Designing a minibinder against a bacterial FHA domain

This site on a bacterial FHA domain-containing protein poses a problem of mixed chemistry. Its strands and loops present aromatic and aliphatic side chains alongside glycines, polar groups and lysines. A binder has to cover the greasy parts without burying a charge or leaving a polar group unpartnered.

Target sequence: MVKLVLSFQGVLVREYALDRPVLTIGRHQENDIVIDHMGVSGTHARVAVDGQSVILTDLRSTNGTYVNGHRVTEAELRPNDWISIGKHILTFKAGAR

The starting binder, a helical protein of 87 residues: SFNEENLSEEEREELEKLLQRIIKRGKKIFEENGKDKQAVLKFLVKAVKKHGLLKKQVFAIILFAGDADQEEAGELLEEVVAAVKAQ

This is the structural model for those sequences.
Amino acid sequence: MVKLVLSFQGVLVREYALDRPVLTIGRHQENDIVIDHMGVSGTHARVAVDGQSVILTDLRSTNGTYVNGHRVTEAELRPNDWISIGKHILTFKAGAR
Amino acid sequence: SFNEENLSEEEREELEKLLQRIIKRGKKIFEENGKDKQAVLKFLVKAVKKHGLLKKQVFAIILFAGDADQEEAGELLEEVVAAVKAQ
């Protein structure tokens, strides 16, 4: 089962199951993963589940999307990757089936 | 050697506590030094060498301790990496 674990300043905020082919991430309330903070674009990024691959895509956000401290446009996520958007971190978890 | 996938739950909890402690110390250094990144750089290099921190861990520490945006945190991370290699 794959999920994203949202944290802020080291504190767990929420967990999101990746239970749909595409989930959007952004400040606007219509996103699947809502991060309502300054520095997050209205529609900032998306995560797509494609078979066994999980692909993160930056949607031309103002401040960028980072994986493990490095800016990305698109990245295949690996277990325990840290996605930072603004000052929030989403940790990718892919547990054993 | 250090492999995150091989850590027990107990080991992961201890790492989180360590990172939180380093963040707390870093916040004090940033508060006392304002925008003097050299004091924070020296602190982070020492922490990396003492604890074997990963790049992503250093990035998170900078992001949270310095109230830095991601670009600022990335720039300081590269300085830390370079300084660690120089020693």

Every structure and outcome here is a computer prediction, with no experiment to back it.

At the outset, the binder's third helix carries Lys56, Gln57 and Ala60 against the target's Trp82, and Phe59 against the target's Tyr66 and Gly69. Binder Gln70 hydrogen-bonds to target Ser84, and binder Asp67 pairs with target Lys87. Each step makes several swaps in the current lead, initially this starting design, and is judged against it.

1. The binder takes isoleucine in place of Phe2 and methionine in place of Ala60. Predicted affinity increases greatly, and this becomes the current lead. Ala60 lay against the target's Trp82, whereas the longer methionine meets its Gln9. The pose shifts: binder Glu16 reaches target Val11, binder Gln20 hydrogen-bonds to the target's Gln9 backbone, and binder Arg12 leaves the like-charged target Lys93. Residue 2 makes no lasting contact either way. The new seating plausibly explains the gain, but neither swap can claim it alone.

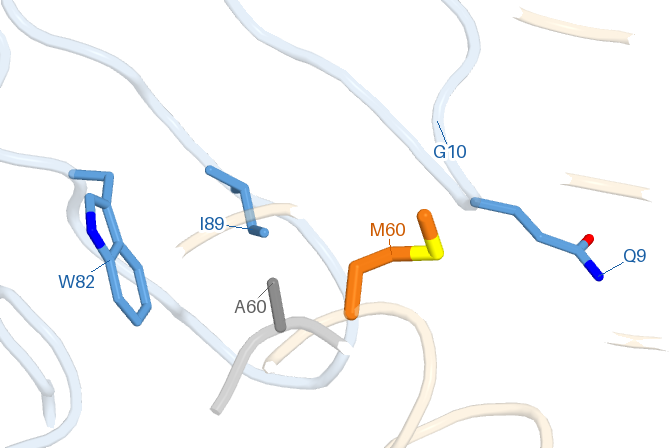
Methionine in place of Ala60 near target Gln9, Gly10, Trp82 and Ile89, with the old side chain gray, the new one orange and target residues blue. Here and below, any dashes link polar atoms that lie close in one sampled model; the description keeps to bonds found in a majority of the models.

2. Aspartate in place of Ser1, arginine in place of Glu5 and phenylalanine in place of Leu77 come out far behind in the prediction and are dropped. Glu5 had a salt bridge to the target's Lys3, which a positive arginine cannot make. Phe77 still lies against target Trp82, as the leucine did, and residue 1 stays clear. Charge reversal is a reasonable suspect, though the bulkier ring may contribute.

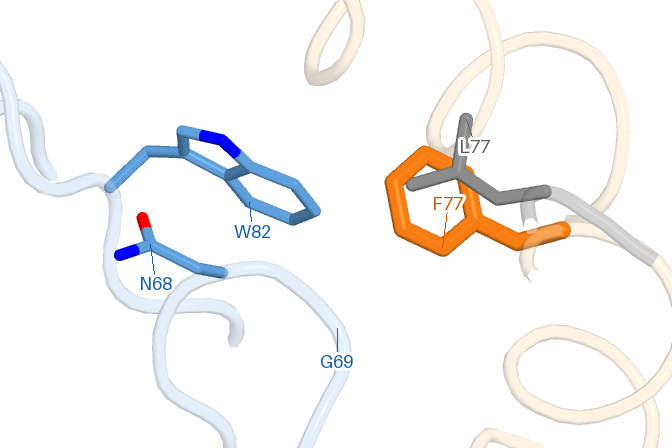
Phenylalanine in place of Leu77, with target Asn68, Gly69 and Trp82.

3. Tyrosine in place of His51 and aspartate in place of Lys55 are predicted to be harmless, but bring no gain and are not kept. Residue 51 is off the interface, and residue 55 only grazes the target's Trp82 with either charge, so there is little to disturb.

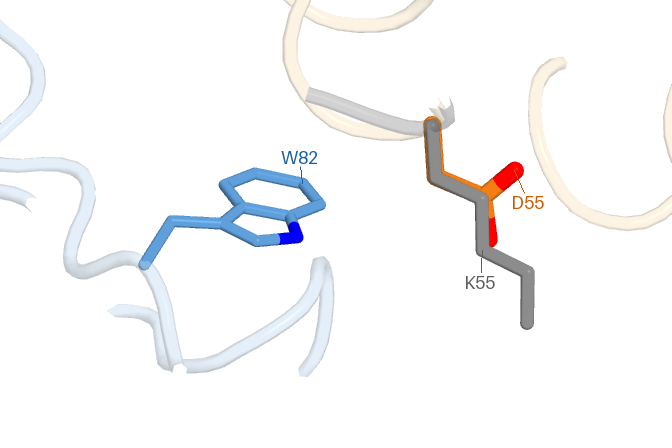
Aspartate in place of Lys55, beside target Trp82.

4. With leucine in place of Ile22, tyrosine in place of Phe30 and glutamate in place of Lys85, the design comes out ahead in the prediction and becomes the current lead. None of these positions holds a contact with the target, before or after. Elsewhere, binder Leu19 settles on target Gly10 and binder Met60 on target Ile89, while the salt bridge to target Lys87 lapses. Any benefit is presumably indirect, perhaps through how the helices sit together.

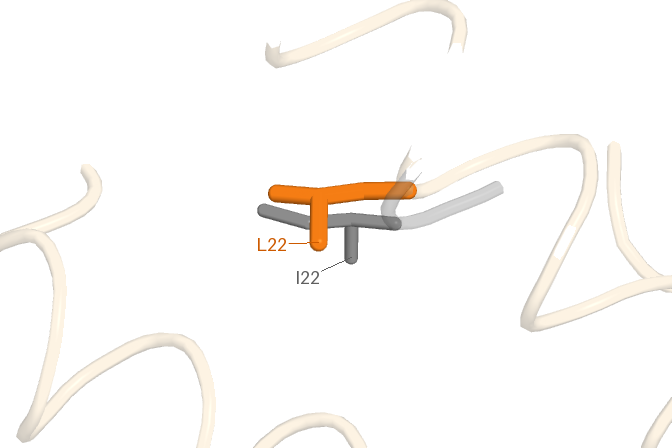
Leucine in place of Ile22, with no target residue near enough to draw.

5. Arginine in place of Glu16 and lysine in place of Glu71 are predicted to weaken binding, and the current lead stands. The new side chains still rest on the target's Val11 and Tyr66, respectively, but residue 16 gives up its hydrogen bond to the target's Leu12 backbone, and binder Met60 leaves target Ile89. A carboxylate can accept a bond from a backbone NH, which arginine's side chain cannot. Adding positive charge against a lysine-bearing face may also cost something.

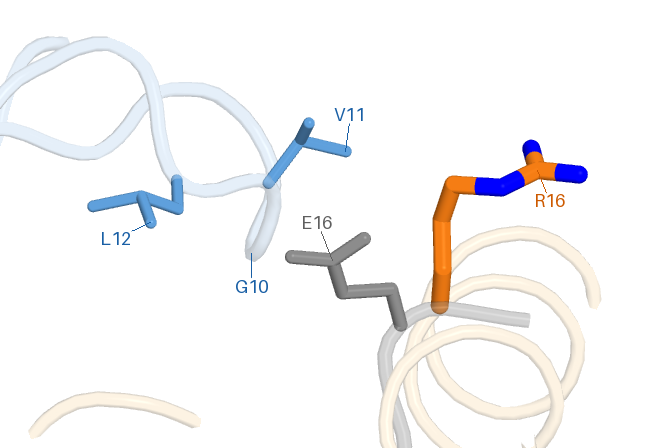
Arginine in place of Glu16, with target Gly10, Val11 and Leu12.

6. Next come glutamine in place of Glu4 and tyrosine in place of Glu16. Predicted affinity decreases, so both are discarded. Tyrosine keeps the contact with target Val11 but not the bond to the target's Leu12 backbone. Residue 4 loses its slight touch on target Lys93, and binder Glu5, which pairs with that lysine in the current lead, lets go too. The loss may be shared between these two polar attachments.

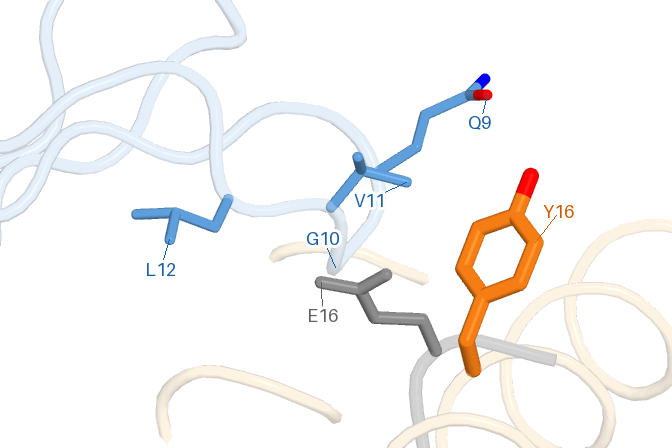
Tyrosine in place of Glu16, with target Gln9, Gly10, Val11 and Leu12.

7. Alanine in place of Glu5, together with methionine in place of Phe59, is predicted to be very harmful and is not kept. The binder can no longer be placed reliably, so its new contacts are unknown. Alanine cannot form the salt bridge to target Lys93, and methionine lacks the flat ring that covered target Gly69, Trp82 and Ser84. Either could be responsible.

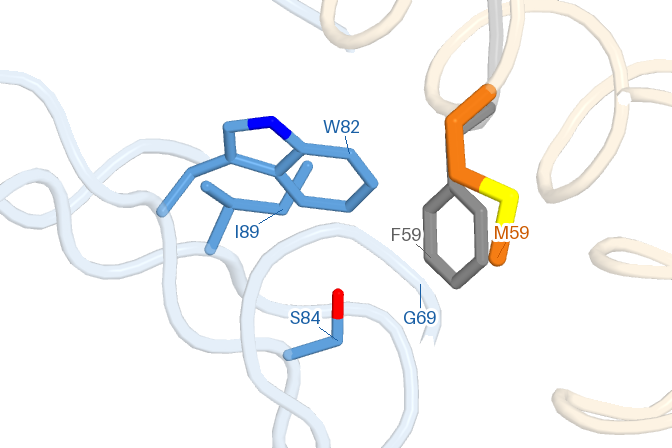
Methionine in place of Phe59, with target Gly69, Trp82, Ser84 and Ile89.

8. This step puts aspartate in place of Glu5, aspartate in place of Lys55, histidine in place of Gln57 and methionine in place of Gly66. The set is predicted to strengthen binding and becomes the current lead. The shorter Asp5 keeps the salt bridge to target Lys93 while shedding glutamate's packing against it. Residue 55 still only brushes target Trp82, and residues 57 and 66 stay off the target. Meanwhile, target Lys87 gains packing from binder Leu63 and recovers its salt bridge with binder Asp67. Having both lysines paired may explain the gain, though no single swap is isolated.

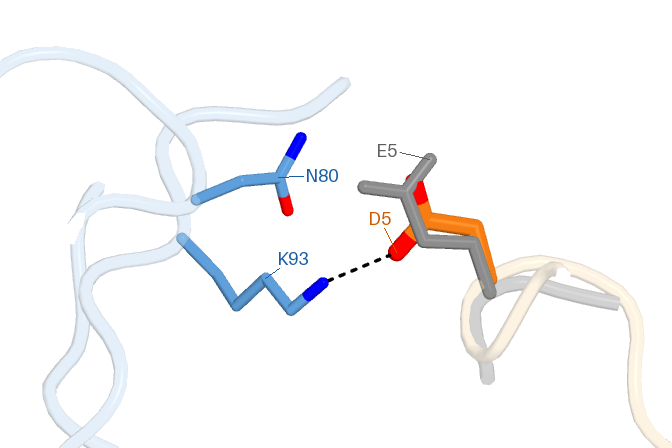
Aspartate in place of Glu5, with target Asn80 and Lys93.

9. Glutamate in place of Asp5, serine in place of Arg12, arginine in place of Glu16 and arginine in place of Glu71 sharply lower predicted affinity and are rejected. Residue 5 trades its salt bridge with target Lys93 for a glancing contact with target Asn80. The first helix loses contacts along target residues 9 to 12, and Arg71 hardly reaches target Tyr66. Glu5 served in earlier leads, so suspicion falls more on the new arginines, which repeat the charge reversals of step 5.

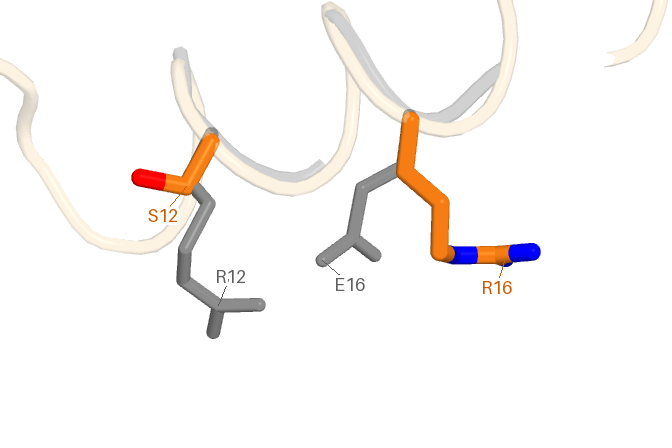
Arginine in place of Glu16 and serine in place of Arg12, with the old binder laid onto the new pose and no target residue near enough to draw.

10. The binder receives glutamate in place of Ile2, glutamate in place of Asp5, valine in place of Ala47 and valine in place of Leu77. It falls far behind in the prediction, leaving the current lead unchanged. Residues 2 and 47 remain out of contact, residue 5 loses target Lys93, and the shorter Val77 no longer reaches target Trp82. The pose shifts, bringing binder His57 and Met60 onto that tryptophan while binder Glu16 and Leu19 come away from the target. The new packing apparently does not repay these losses.

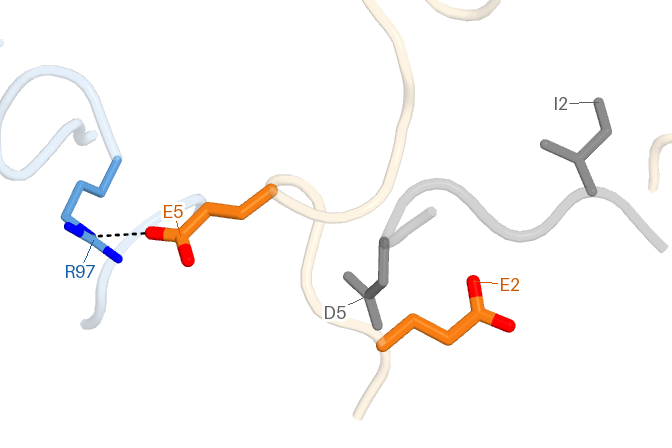
Glutamate in place of both Asp5 and Ile2, with the old binder laid onto the new pose and target Arg97 drawn.

11. Tyrosine in place of Asp55, isoleucine in place of Phe64 and asparagine in place of Gln70 leave predicted affinity about level and are not adopted. Residue 55 remains marginal. Isoleucine loses target Phe8 but holds target Gln9 and Lys87. Asparagine packs less widely, yet keeps the hydrogen bond to target Ser84 and bonds to the target's backbone at Gly86 rather than Asn63. Preserving the kind of chemistry seems sufficient here.

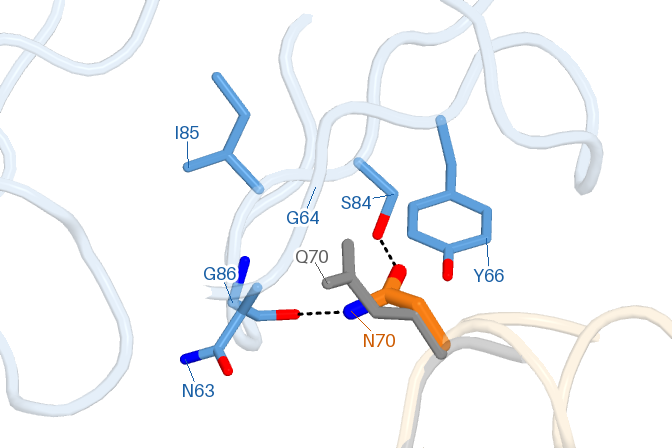
Asparagine in place of Gln70, with target Asn63, Gly64, Tyr66, Ser84, Ile85 and Gly86.

12. Serine in place of Glu16, tryptophan in place of Leu19, tyrosine in place of Phe59 and glutamine in place of Glu71 are together predicted to be harmless, and the current lead stays. Tyrosine covers the same target residues as phenylalanine and adds a hydrogen bond to target Ser84. Ser16 loses the bond to the target's Leu12 backbone, but Trp19 makes one to its Gly10 backbone. Gln71 only skims target Tyr66. Gains may offset losses, and Glu16 is evidently not indispensable.

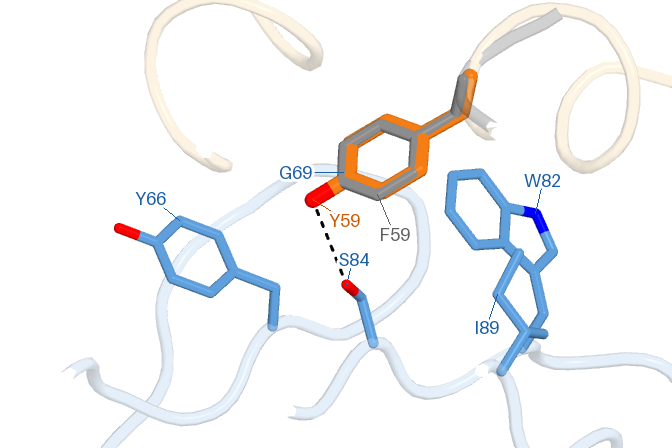
Tyrosine in place of Phe59, with target Tyr66, Gly69, Trp82, Ser84 and Ile89.

13. Lysine in place of Phe59, isoleucine in place of Gln70, leucine in place of Gly74 and glutamine in place of Glu78 are predicted to weaken binding severely and are abandoned. No trustworthy pose emerges. Lysine puts a charge where a ring met target Trp82, and isoleucine cannot make glutamine's side-chain hydrogen bonds. These seem likelier causes than residues 74 and 78, which only grazed target Gly69 and His70.

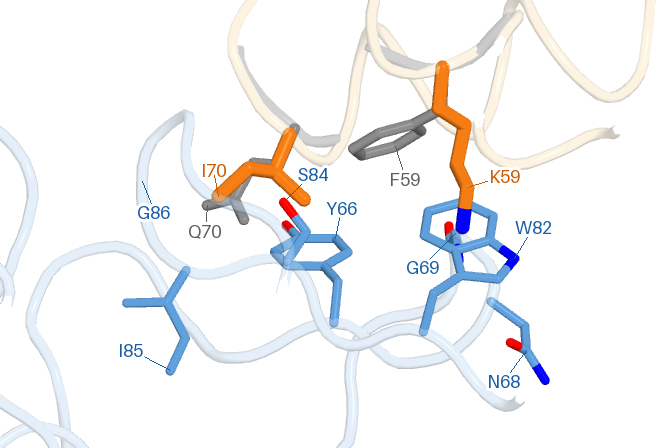
Isoleucine in place of Gln70 and lysine in place of Phe59, laid onto the earlier pose, with target Tyr66, Asn68, Gly69, Trp82, Ser84, Ile85 and Gly86.

14. Glutamine in place of Ala47, alanine in place of Met60 and phenylalanine in place of Leu76 make no clear difference in the prediction and are not retained. Residues 47 and 76 are off the interface. Alanine gives up methionine's contact with target Gln9 and scarcely reaches target Ile89. That packing appears dispensable in this setting, which cautions against crediting step 1 to methionine alone.

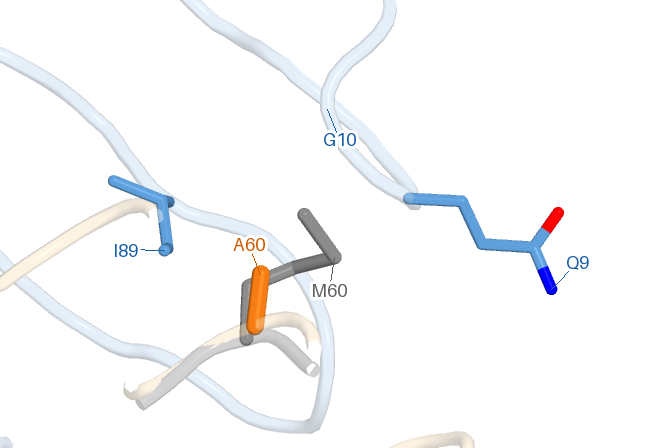
Alanine in place of Met60, with target Gln9, Gly10 and Ile89.

15. With phenylalanine in place of Asp55, valine in place of Phe59, serine in place of Ala68 and proline in place of Gly74, predicted affinity decreases steeply, and the variant is set aside. Residues 55 and 68 remain peripheral. Valine keeps target Trp82 but loses target Gly69 and Ser84, and binder Gln70 loses its bond to that serine. Proline gains packing on target Tyr66 and Gly69 but may distort the fourth helix. The smaller footprint at 59 probably contributes as well.

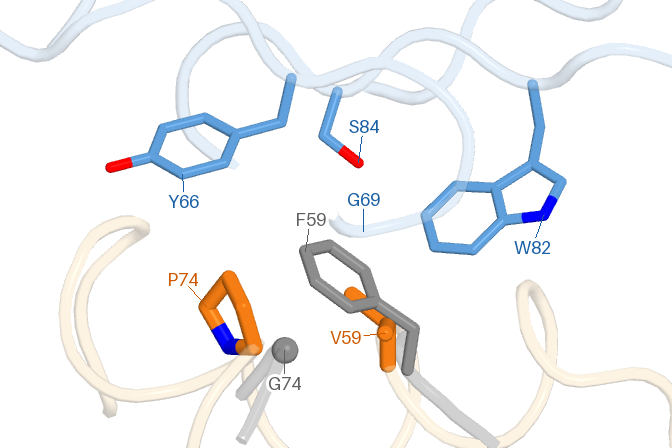
Valine in place of Phe59 and proline in place of Gly74, with target Tyr66, Gly69, Trp82 and Ser84.

16. Leucine in place of Phe59, glycine in place of Leu77 and proline in place of Glu78 are predicted to be very harmful and are dropped. The binder finds no convincing placement. Residues 59 and 77 both lay against target Trp82, and now one loses its ring and the other its side chain. Adjacent glycine and proline also tend to break a helix, so lost packing and a disturbed fold cannot be told apart.

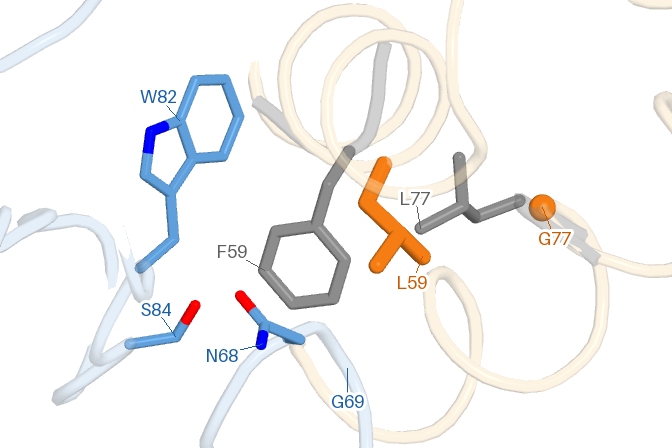
Leucine in place of Phe59 and glycine in place of Leu77, with target Asn68, Gly69, Trp82 and Ser84.

The best design overall is that of step 8, which also carries the swaps of steps 1 and 4. It comes out far ahead of the start in the prediction, with a confidently modelled interface.

Final sequence: SINEDNLSEEEREELEKLLQRLIKRGKKIYEENGKDKQAVLKFLVKAVKKHGLLDKHVFMIILFAMDADQEEAGELLEEVVAAVEAQ

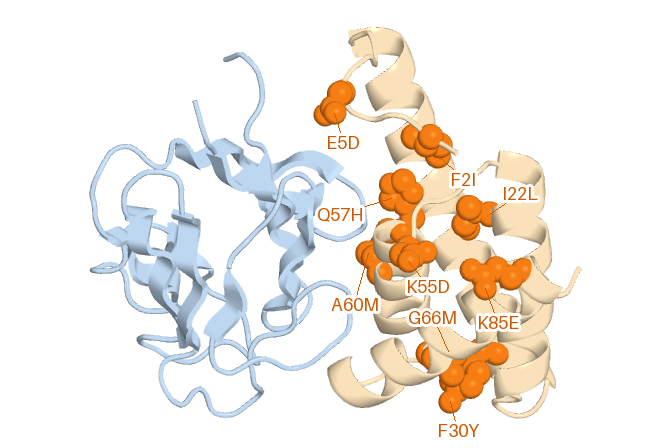
The whole final complex, with the target pale blue, the binder pale orange and side chains that differ from the start as orange spheres.

What the predictions favor for this target is an aromatic ring, phenylalanine or tyrosine, at binder position 59, spread over target Gly69, Trp82 and Ser84, with leucine at 77 also against the tryptophan. Binder position 70 suits an amide that can hydrogen-bond to target Ser84 and the nearby backbone. At the edges, the predictions favor acids at binder positions 5 and 67 to pair with target Lys93 and Lys87. They also favor a first helix lying along target residues 9 to 12, with a backbone hydrogen bond from Glu16 or perhaps Trp19. Binder position 64 accepts either hydrophobic side chain tried, and 55 and 60 are forgiving.

The swaps to avoid, though each is seen only in combination, are nonaromatic residues at binder position 59, a larger or smaller residue at 77, isoleucine at 70, positive charge at 5, 16 or 71, and proline in the fourth helix.